# A nanobody against an Sm domain

The target is an Sm domain-containing protein from the TACK group of archaea. Its site lies mostly on strands, where nonpolar side chains are bordered by polar and charged ones.

Target sequence: MWRIKLPKLPLAVLKSALNKKVRIKLKDNSTYEGQLIALDEYMNIALSDTIELDENNNPRVRWGITLIRGNNILWVEILE

Starting nanobody (VHH): EVQLVESGGGLVQAGGSLRLSCAASGFTFSNYIMTWYRQAPGKEREWVAAIFSSGTTNYADSVKGRFTISRDNSKNTVYLQMNSLKPEDTAVYYCNVIGFDPGGNLEQYWGQGTQVTVSS

In silico complex, binder last:
């Protein structure tokens, strides 16, 4: 699995991950995993079945649906 | 306050069509996503289709090609056109909106659901 940092993340690569599980690190050091259900041209991302991970990558909080602003994303890891 | 009201559910024979509506009020988000979810008896709720405020759409693999999500901004209403319905589409369908308010806070609202029953 490759981690891809913004702004180098090609939109086409992220589009290929639609309906797949992803892990997303935010600039505030928080980490989320969920199914990628939508993205827009600004790299805003909607996840379903979202969990927030702690510093050891263990589940900490379950959020359900969440919306992540593209400008807050540090990297995205596409999980299969 | 934000309110979402689903309508258009009912009983339909397999192979038929149905159009769901989700009317939104009190809604001031500039950047948001509206989704349809469904929940069949004894199953977990599953997402069905999504539309961004930009108009970008996506669909669950199980409905792709049969369902179409759309939005009429003049009526603050999102639609789910369901064609080629199957008994496994039987569920309560829920509308959801998630977006950022003017202060930058993430807010989420659910509708009450509308029942769709597909008979063989």
């Amino acid at each position: 699995m490759w981690r891809i940092k913004l702004p180098k993340l090609p939109l086409a690569v992220l589009k290929s991950a639609l309906n797949k599980k992803v892990r997303i690190k935010l600039k505030d050091n928080s980490t989320y995993e969920g199914q990628l259900i939508a993205l827009d041209e600004y790299m805003n991302i909607a996840l379903s079945d979202t969990i927030e991970l702690d510093e050891n990558n263990n589940p900490r909080v379950r959020w359900g649906i969440t919306l992540i602003r593209g400008n807050n994303i540090l990297w995205v890891e596409i999980l299969e | 306050e934000v309110q979402l009201v689903e309508s258009g559910g009912g009983l339909v024979q397999a192979g038929g069509s149905l159009r769901l509506s989700c009317a939104a009020s009190g809604f001031t988000f500039s950047n948001y996503i509206m989704t349809w979810y469904r929940q069949a008896p004894g199953k977990e709720r599953e997402w069905v289709a999504a539309i961004f405020s930009s108009g970008t759409t996506n669909y669950a693999d199980s409905v792709k090609g049969r369902f179409t999500i759309s939005r009429d901004n003049s009526k603050n209403t999102v639609y789910l056109q369901m064609n080629s319905l199957k008994p496994e589409d039987t569920a309560v369908y829920y509308c959801n909106v998630i977006g950022f308010d003017p202060g930058g806070n993430l807010e989420q609202y659910w509708g009450q659901g509308t029942q769709v029953t597909v008979s063989s």

Numbering runs sequentially along each chain, without an antibody scheme. The target offers nonpolar I37, A38, A46, I65 and L67, alongside N19, acidic D40 and E41, and basic R69. All structures and effects described here are computed, not measured. Each design is built from and compared with the current lead, initially the starting nanobody.

## CDR3 and CDR2 across the strands

What does N96R + I98Y + G104Y do in the binder's CDR3?

The predicted effect is strongly negative. Binder N96 and I98 originally rest against target I65, with I98 also reaching T66 and L67, while G104 grazes target R69. The new design has no reliable placement. All three replacements add bulk, so crowding is plausible.

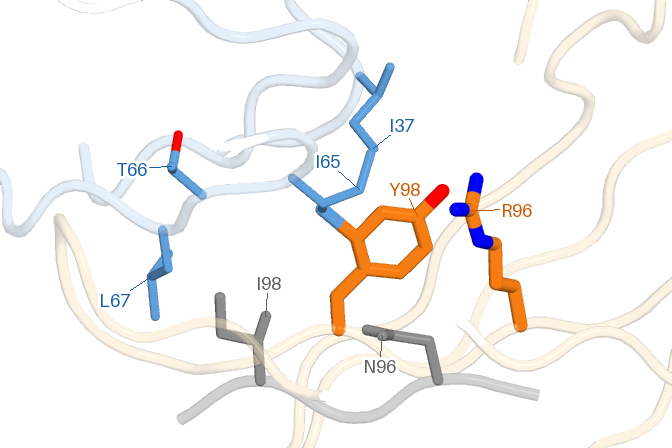
Binder I98Y and N96R near target I65, T66 and L67, with old side chains gray, new ones orange and target residues blue. Each close-up shows one of several predicted models, with close polar atoms joined by dashes; the text counts only contacts that most of the models share.

How does F52Q + Q108D fare?

It is predicted to diminish binding sharply. Binder F52 spreads across target A38, L39, D40, N44 and L67, whereas Q108 only brushes I65. No dependable pose remains, perhaps because polar glutamine cannot stand in for the ring's nonpolar surface.

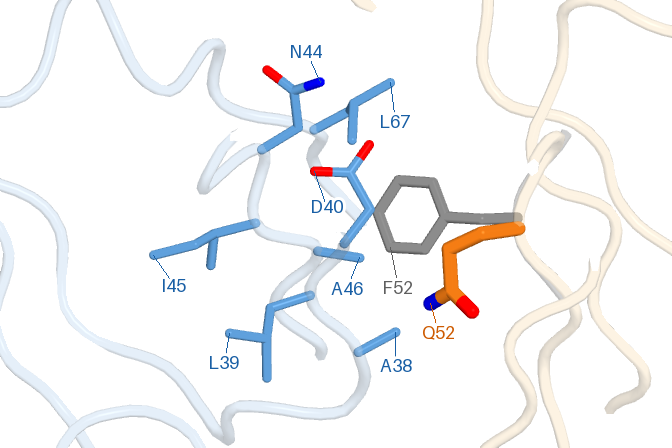
Binder F52Q, overlaid on the earlier pose, near target A38, L39, D40, N44 and L67.

What follows from T56M + N58D?

The modelled interface deteriorates greatly, leaving the pose uncertain. Binder T56 had little contact, but N58 lay against target L18 and I37 and hydrogen-bonded to N19 and the I37 backbone. Aspartate keeps asparagine's shape while losing its side-chain hydrogen-bond donor, which may undo this arrangement.

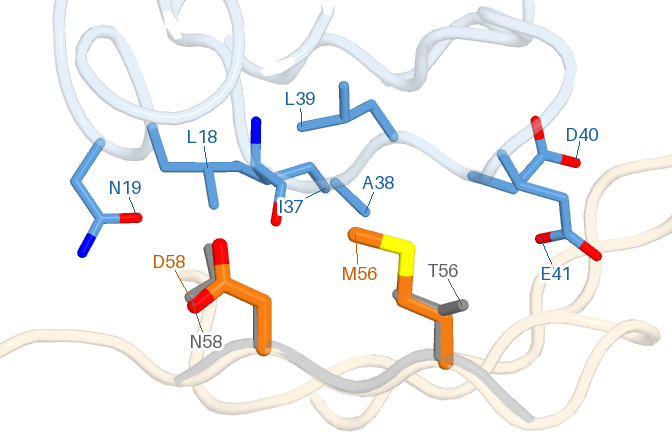
Binder N58D and T56M, overlaid on the earlier pose, near target L18, N19, I37 and D40.

How does S54D + F100Y compare?

Predicted binding falls steeply. In the current lead, binder S54 skims target D40 and E41, and F100 leans on L67 and R69. The new design cannot be placed with confidence, so its contacts offer no explanation.

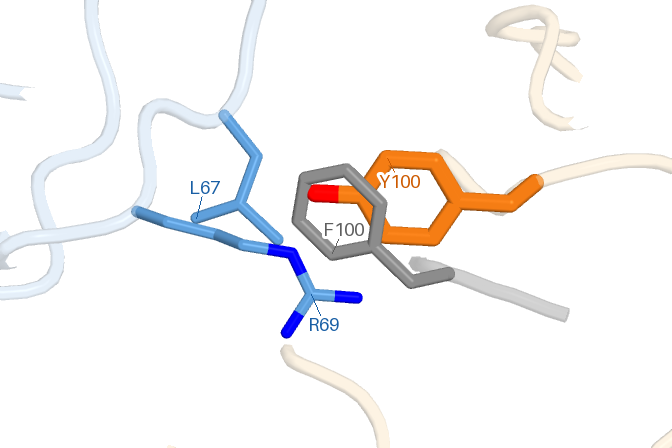
Binder F100Y, overlaid on the earlier pose, beside target L67 and R69.

## The surface around target L67

What happens with I33E + F100K + L106V?

The predicted effect is large and negative, with no settled pose. Binder I33 covered target A46, while F100 and L106 shared L67. Glutamate may put a charge on a nonpolar patch and lysine may repel target R69, though neither is tested alone.

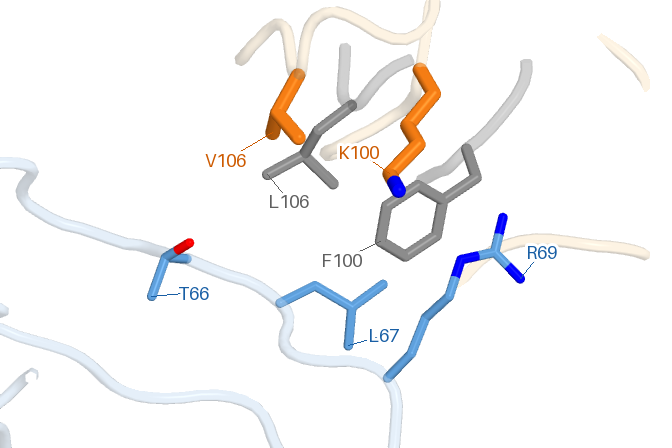
Binder L106V and F100K, overlaid on the earlier pose, near target T66, L67 and R69.

And with I98T + F100D?

The modelled interface deteriorates severely. Binder I98 and F100 together covered target I65 through L67, plus R69. With smaller, more polar side chains there is no trustworthy pose, possibly because too little nonpolar cover remains for that strand.

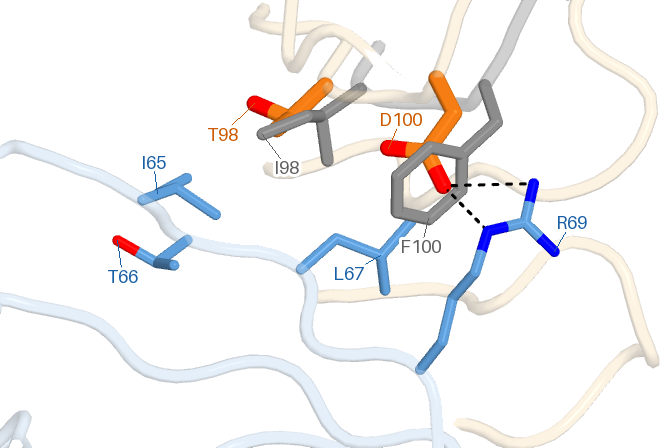
Binder I98T and F100D beside target I65, T66, L67 and R69.

What is the effect of I33Y + Y59H + L106M?

This design is predicted to diminish binding greatly, and its placement is unresolved. Binder Y59 bonded to target N19 through its backbone, which histidine retains, and methionine keeps position 106 nonpolar. Suspicion therefore falls on tyrosine, which may be too large for binder I33's place against target A46.

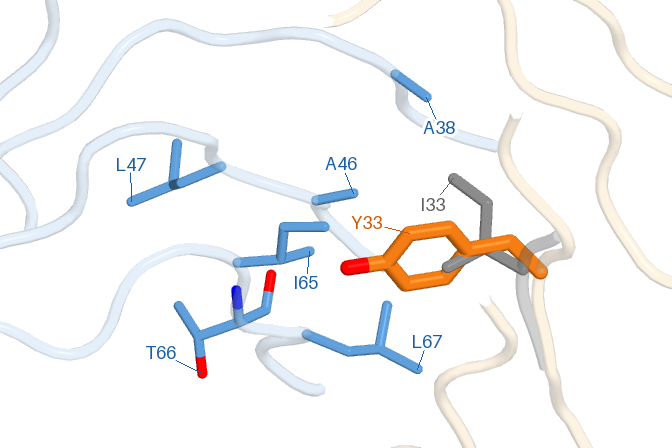
Binder I33Y, overlaid on the earlier pose, near target A38, A46, I65 and L67.

Where does Y59V + N96S + L106F lead?

The predicted effect is strongly negative. Binder Y59, N96 and L106 met target N19, I65 and L67, respectively. Their replacements yield no convincing pose, and the old contacts do not single out a cause.

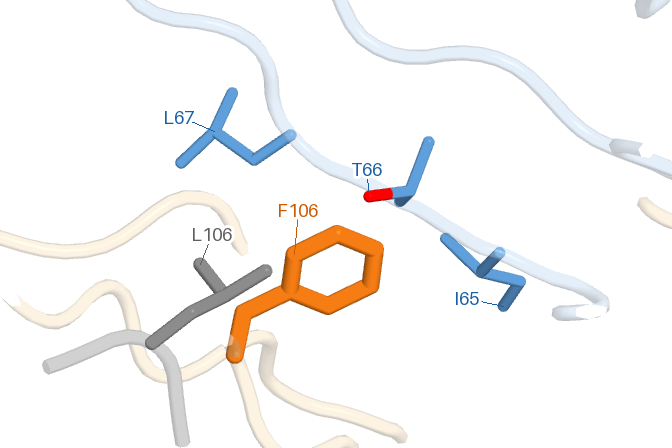
Binder L106F, overlaid on the earlier pose, near target I65, T66 and L67.

What about Y32F + L106Y?

Expected binding drops a long way, and the pose becomes unreliable. Binder Y32 only grazed target L67, while L106 rested against it. Tyrosine may fit poorly at 106, or the hydroxyl lost at 32 may matter within the nanobody.

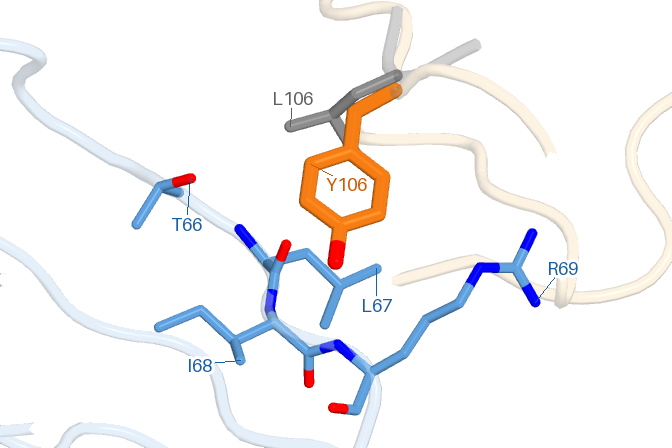
Binder L106Y, overlaid on the earlier pose, near target T66 through R69.

How does A50F + I98L turn out?

The modelled interface deteriorates. Binder F50 reaches target I37 and A38, where alanine hardly made contact, but L98 gives up target I65. Binder I33 also loses target A46, Y37 loses I65, and N58 loses its hydrogen bond to N19. The added packing apparently does not repay these losses.

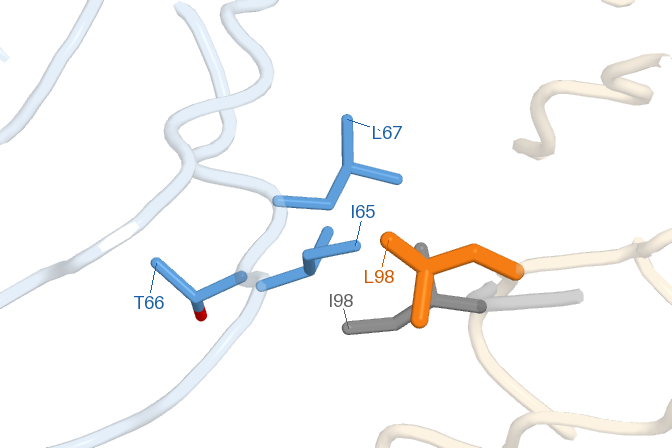
Binder I98L beside target I65, T66 and L67.

## Binder positions 33, 52 and 100

What comes of I33V + F52M + F100Y?

The predicted effect is positive, and this design becomes the current lead. Binder V33 still covers target A46, and M52 keeps the phenylalanine's contacts except L67. Binder Y100 stays against target L67 and R69 and adds a hydrogen bond to the L67 backbone, while binder S54 settles against D40. The new bond may help, but the three replacements share the credit.

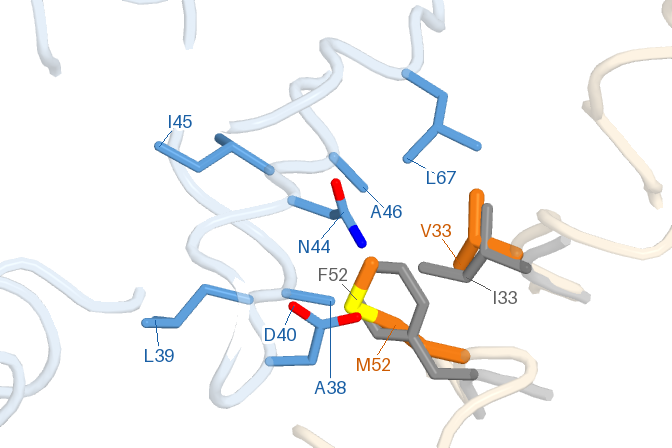
Binder F52M and I33V near target A38, L39, D40, N44 and A46.

What does V33F + M52W do to the current lead?

It is predicted to diminish binding substantially. Binder F33 adds target I37 and A38 to its contacts. Binder W52 gains target I45, L67 and a hydrogen bond to the L39 backbone, but both it and S54 lose D40. The large rings may displace CDR2, so touching more residues need not mean fitting better.

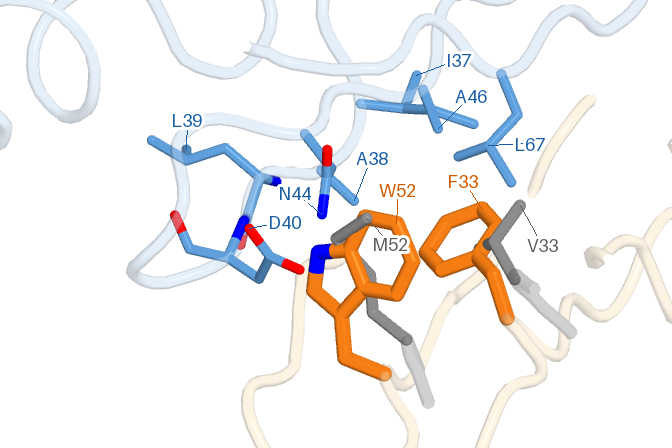
Binder M52W and V33F near target I37, A38, L39, D40 and A46.

How does V33D + N96F fare?

The modelled interface deteriorates sharply, with no credible pose. Binder V33 sat on target A46, and N96 on I65. Burying aspartate against alanine would probably be costly, as with the earlier glutamate, and phenylalanine may crowd I65.

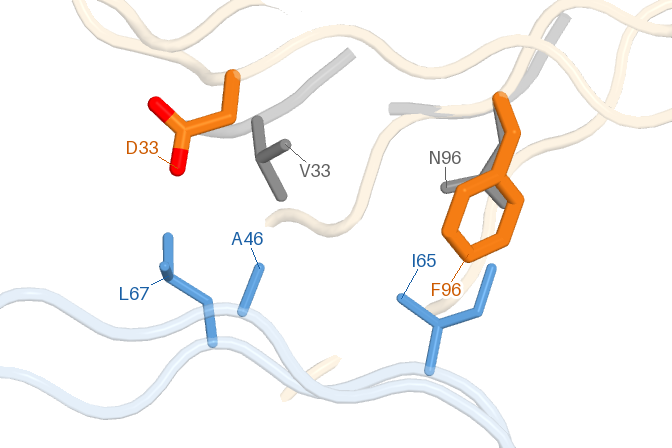
Binder V33D and N96F, overlaid on the earlier pose, near target A46, I65 and L67.

What results from T35I + I98L + Y100R?

The predicted effect is heavily negative. Binder I35 gains target I65 and L98 gains L67, but binder W110 loses I65. Binder R100 keeps the bond to the L67 backbone, yet stops packing against that residue and brings positive charge close to target R69. Repulsion is a plausible contributor.

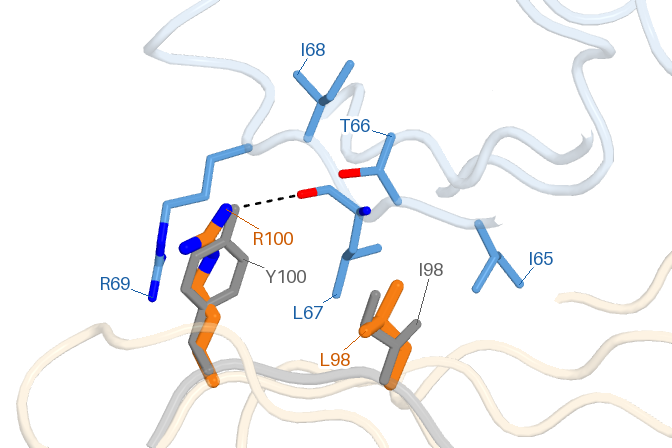
Binder Y100R and I98L beside target I65 through R69.

And from Y100E + L106F?

Predicted binding is essentially unchanged, so the current lead stays. Binder E100 forms a salt bridge with target R69 but gives up the packing and hydrogen bond at L67. Binder F106 lies against target L67 and R69, where leucine now had little contact, and V33 also reaches L67. Gains and losses seem to cancel.

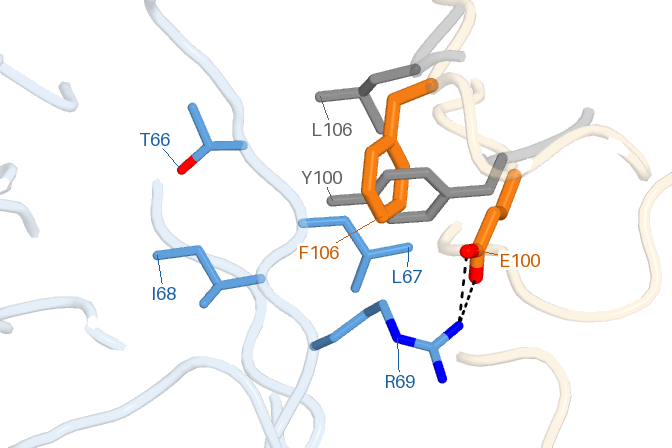
Binder Y100E and L106F beside target T66 through R69.

## CDR2 and the acidic edge

What does T56S + Y59F change?

The modelled interface improves, and both replacements are carried forward. Binder S56 stays against target D40 and adds a hydrogen bond to the L39 backbone, a possible source of the gain. Binder F59 keeps its backbone bond to target N19, which needs no side-chain hydroxyl.

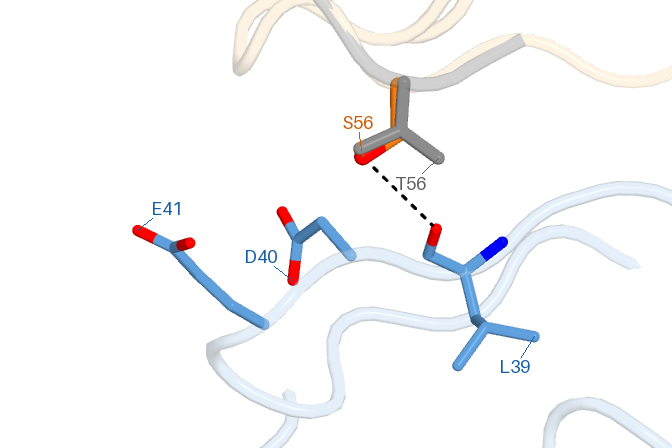
Binder T56S beside target L39, D40 and E41.

How does F29Y + S54D compare?

It is predicted to boost binding and becomes the current lead. Binder position 29 has no consistent target contact before or after. Binder D54 trades serine's hydrogen bond with target D40 for one to the E41 backbone, despite lying near both negative charges, and binder S56 loses its bond to L39. These contacts do not readily explain the gain.

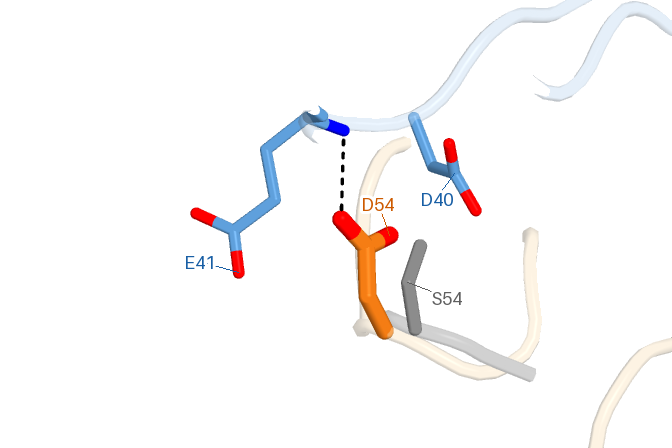
Binder S54D beside target D40 and E41.

What happens with M52R + N58L?

The predicted effect is strongly negative, and no reliable pose emerges. Binder M52 lay across target A38, L39, D40 and N44, where arginine may be hard to bury. Leucine cannot reproduce the side-chain hydrogen bonding of binder N58 with target N19 and the I37 backbone.

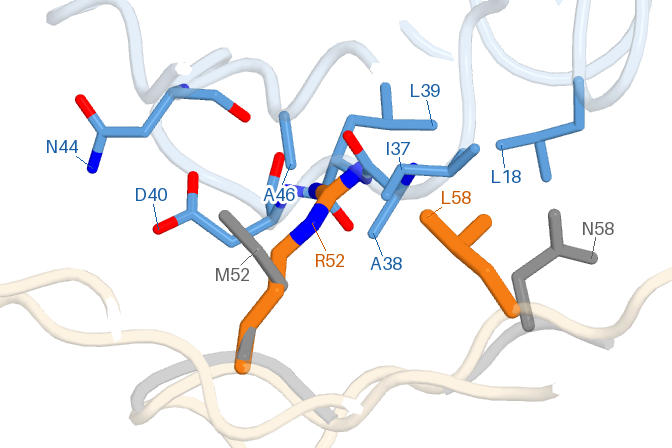
Binder M52R and N58L, overlaid on the earlier pose, near target L18, I37, A38, D40 and N44.

## The whole interface

The best design carries F29Y + I33V + F52M + S54D + T56S + Y59F + F100Y, and its confidently modelled interface is far better than the starting one.

Its sequence: EVQLVESGGGLVQAGGSLRLSCAASGFTYSNYVMTWYRQAPGKEREWVAAIMSDGSTNFADSVKGRFTISRDNSKNTVYLQMNSLKPEDTAVYYCNVIGYDPGGNLEQYWGQGTQVTVSS

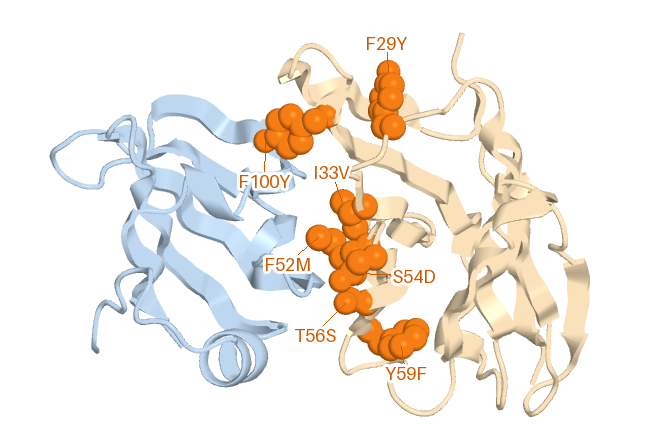
The final complex, with the target pale blue, the binder pale orange and side chains that differ from the start as orange spheres.

S54D and F100Y both appear here, although together they sharply diminish predicted binding in the starting nanobody. Context evidently matters, and since no replacement is tested alone, preferences at single positions remain inferences.

The predictions favor moderately sized nonpolar side chains at the center: binder V33 on target A46, M52 across A38 to D40 and N44, and I98 on I65 and T66. Binder Y37, N96 and W110 complete the cover of target I65. At binder position 100 they favor tyrosine, which packs against target L67 and bonds to its backbone, although glutamate paired with F106 does about as well.

At the edges, they favor keeping binder N58's hydrogen bonds to target N19 and the I37 backbone, supported at N19 by binder W47, D61 and the backbone of 59. Small polar side chains at binder 54 and 56 suit the acidic edge. They disfavor designs with acidic or aromatic residues at binder 33, glutamine, arginine or tryptophan at 52, positive charge at 100, or the tested replacements of N58, N96 and I98.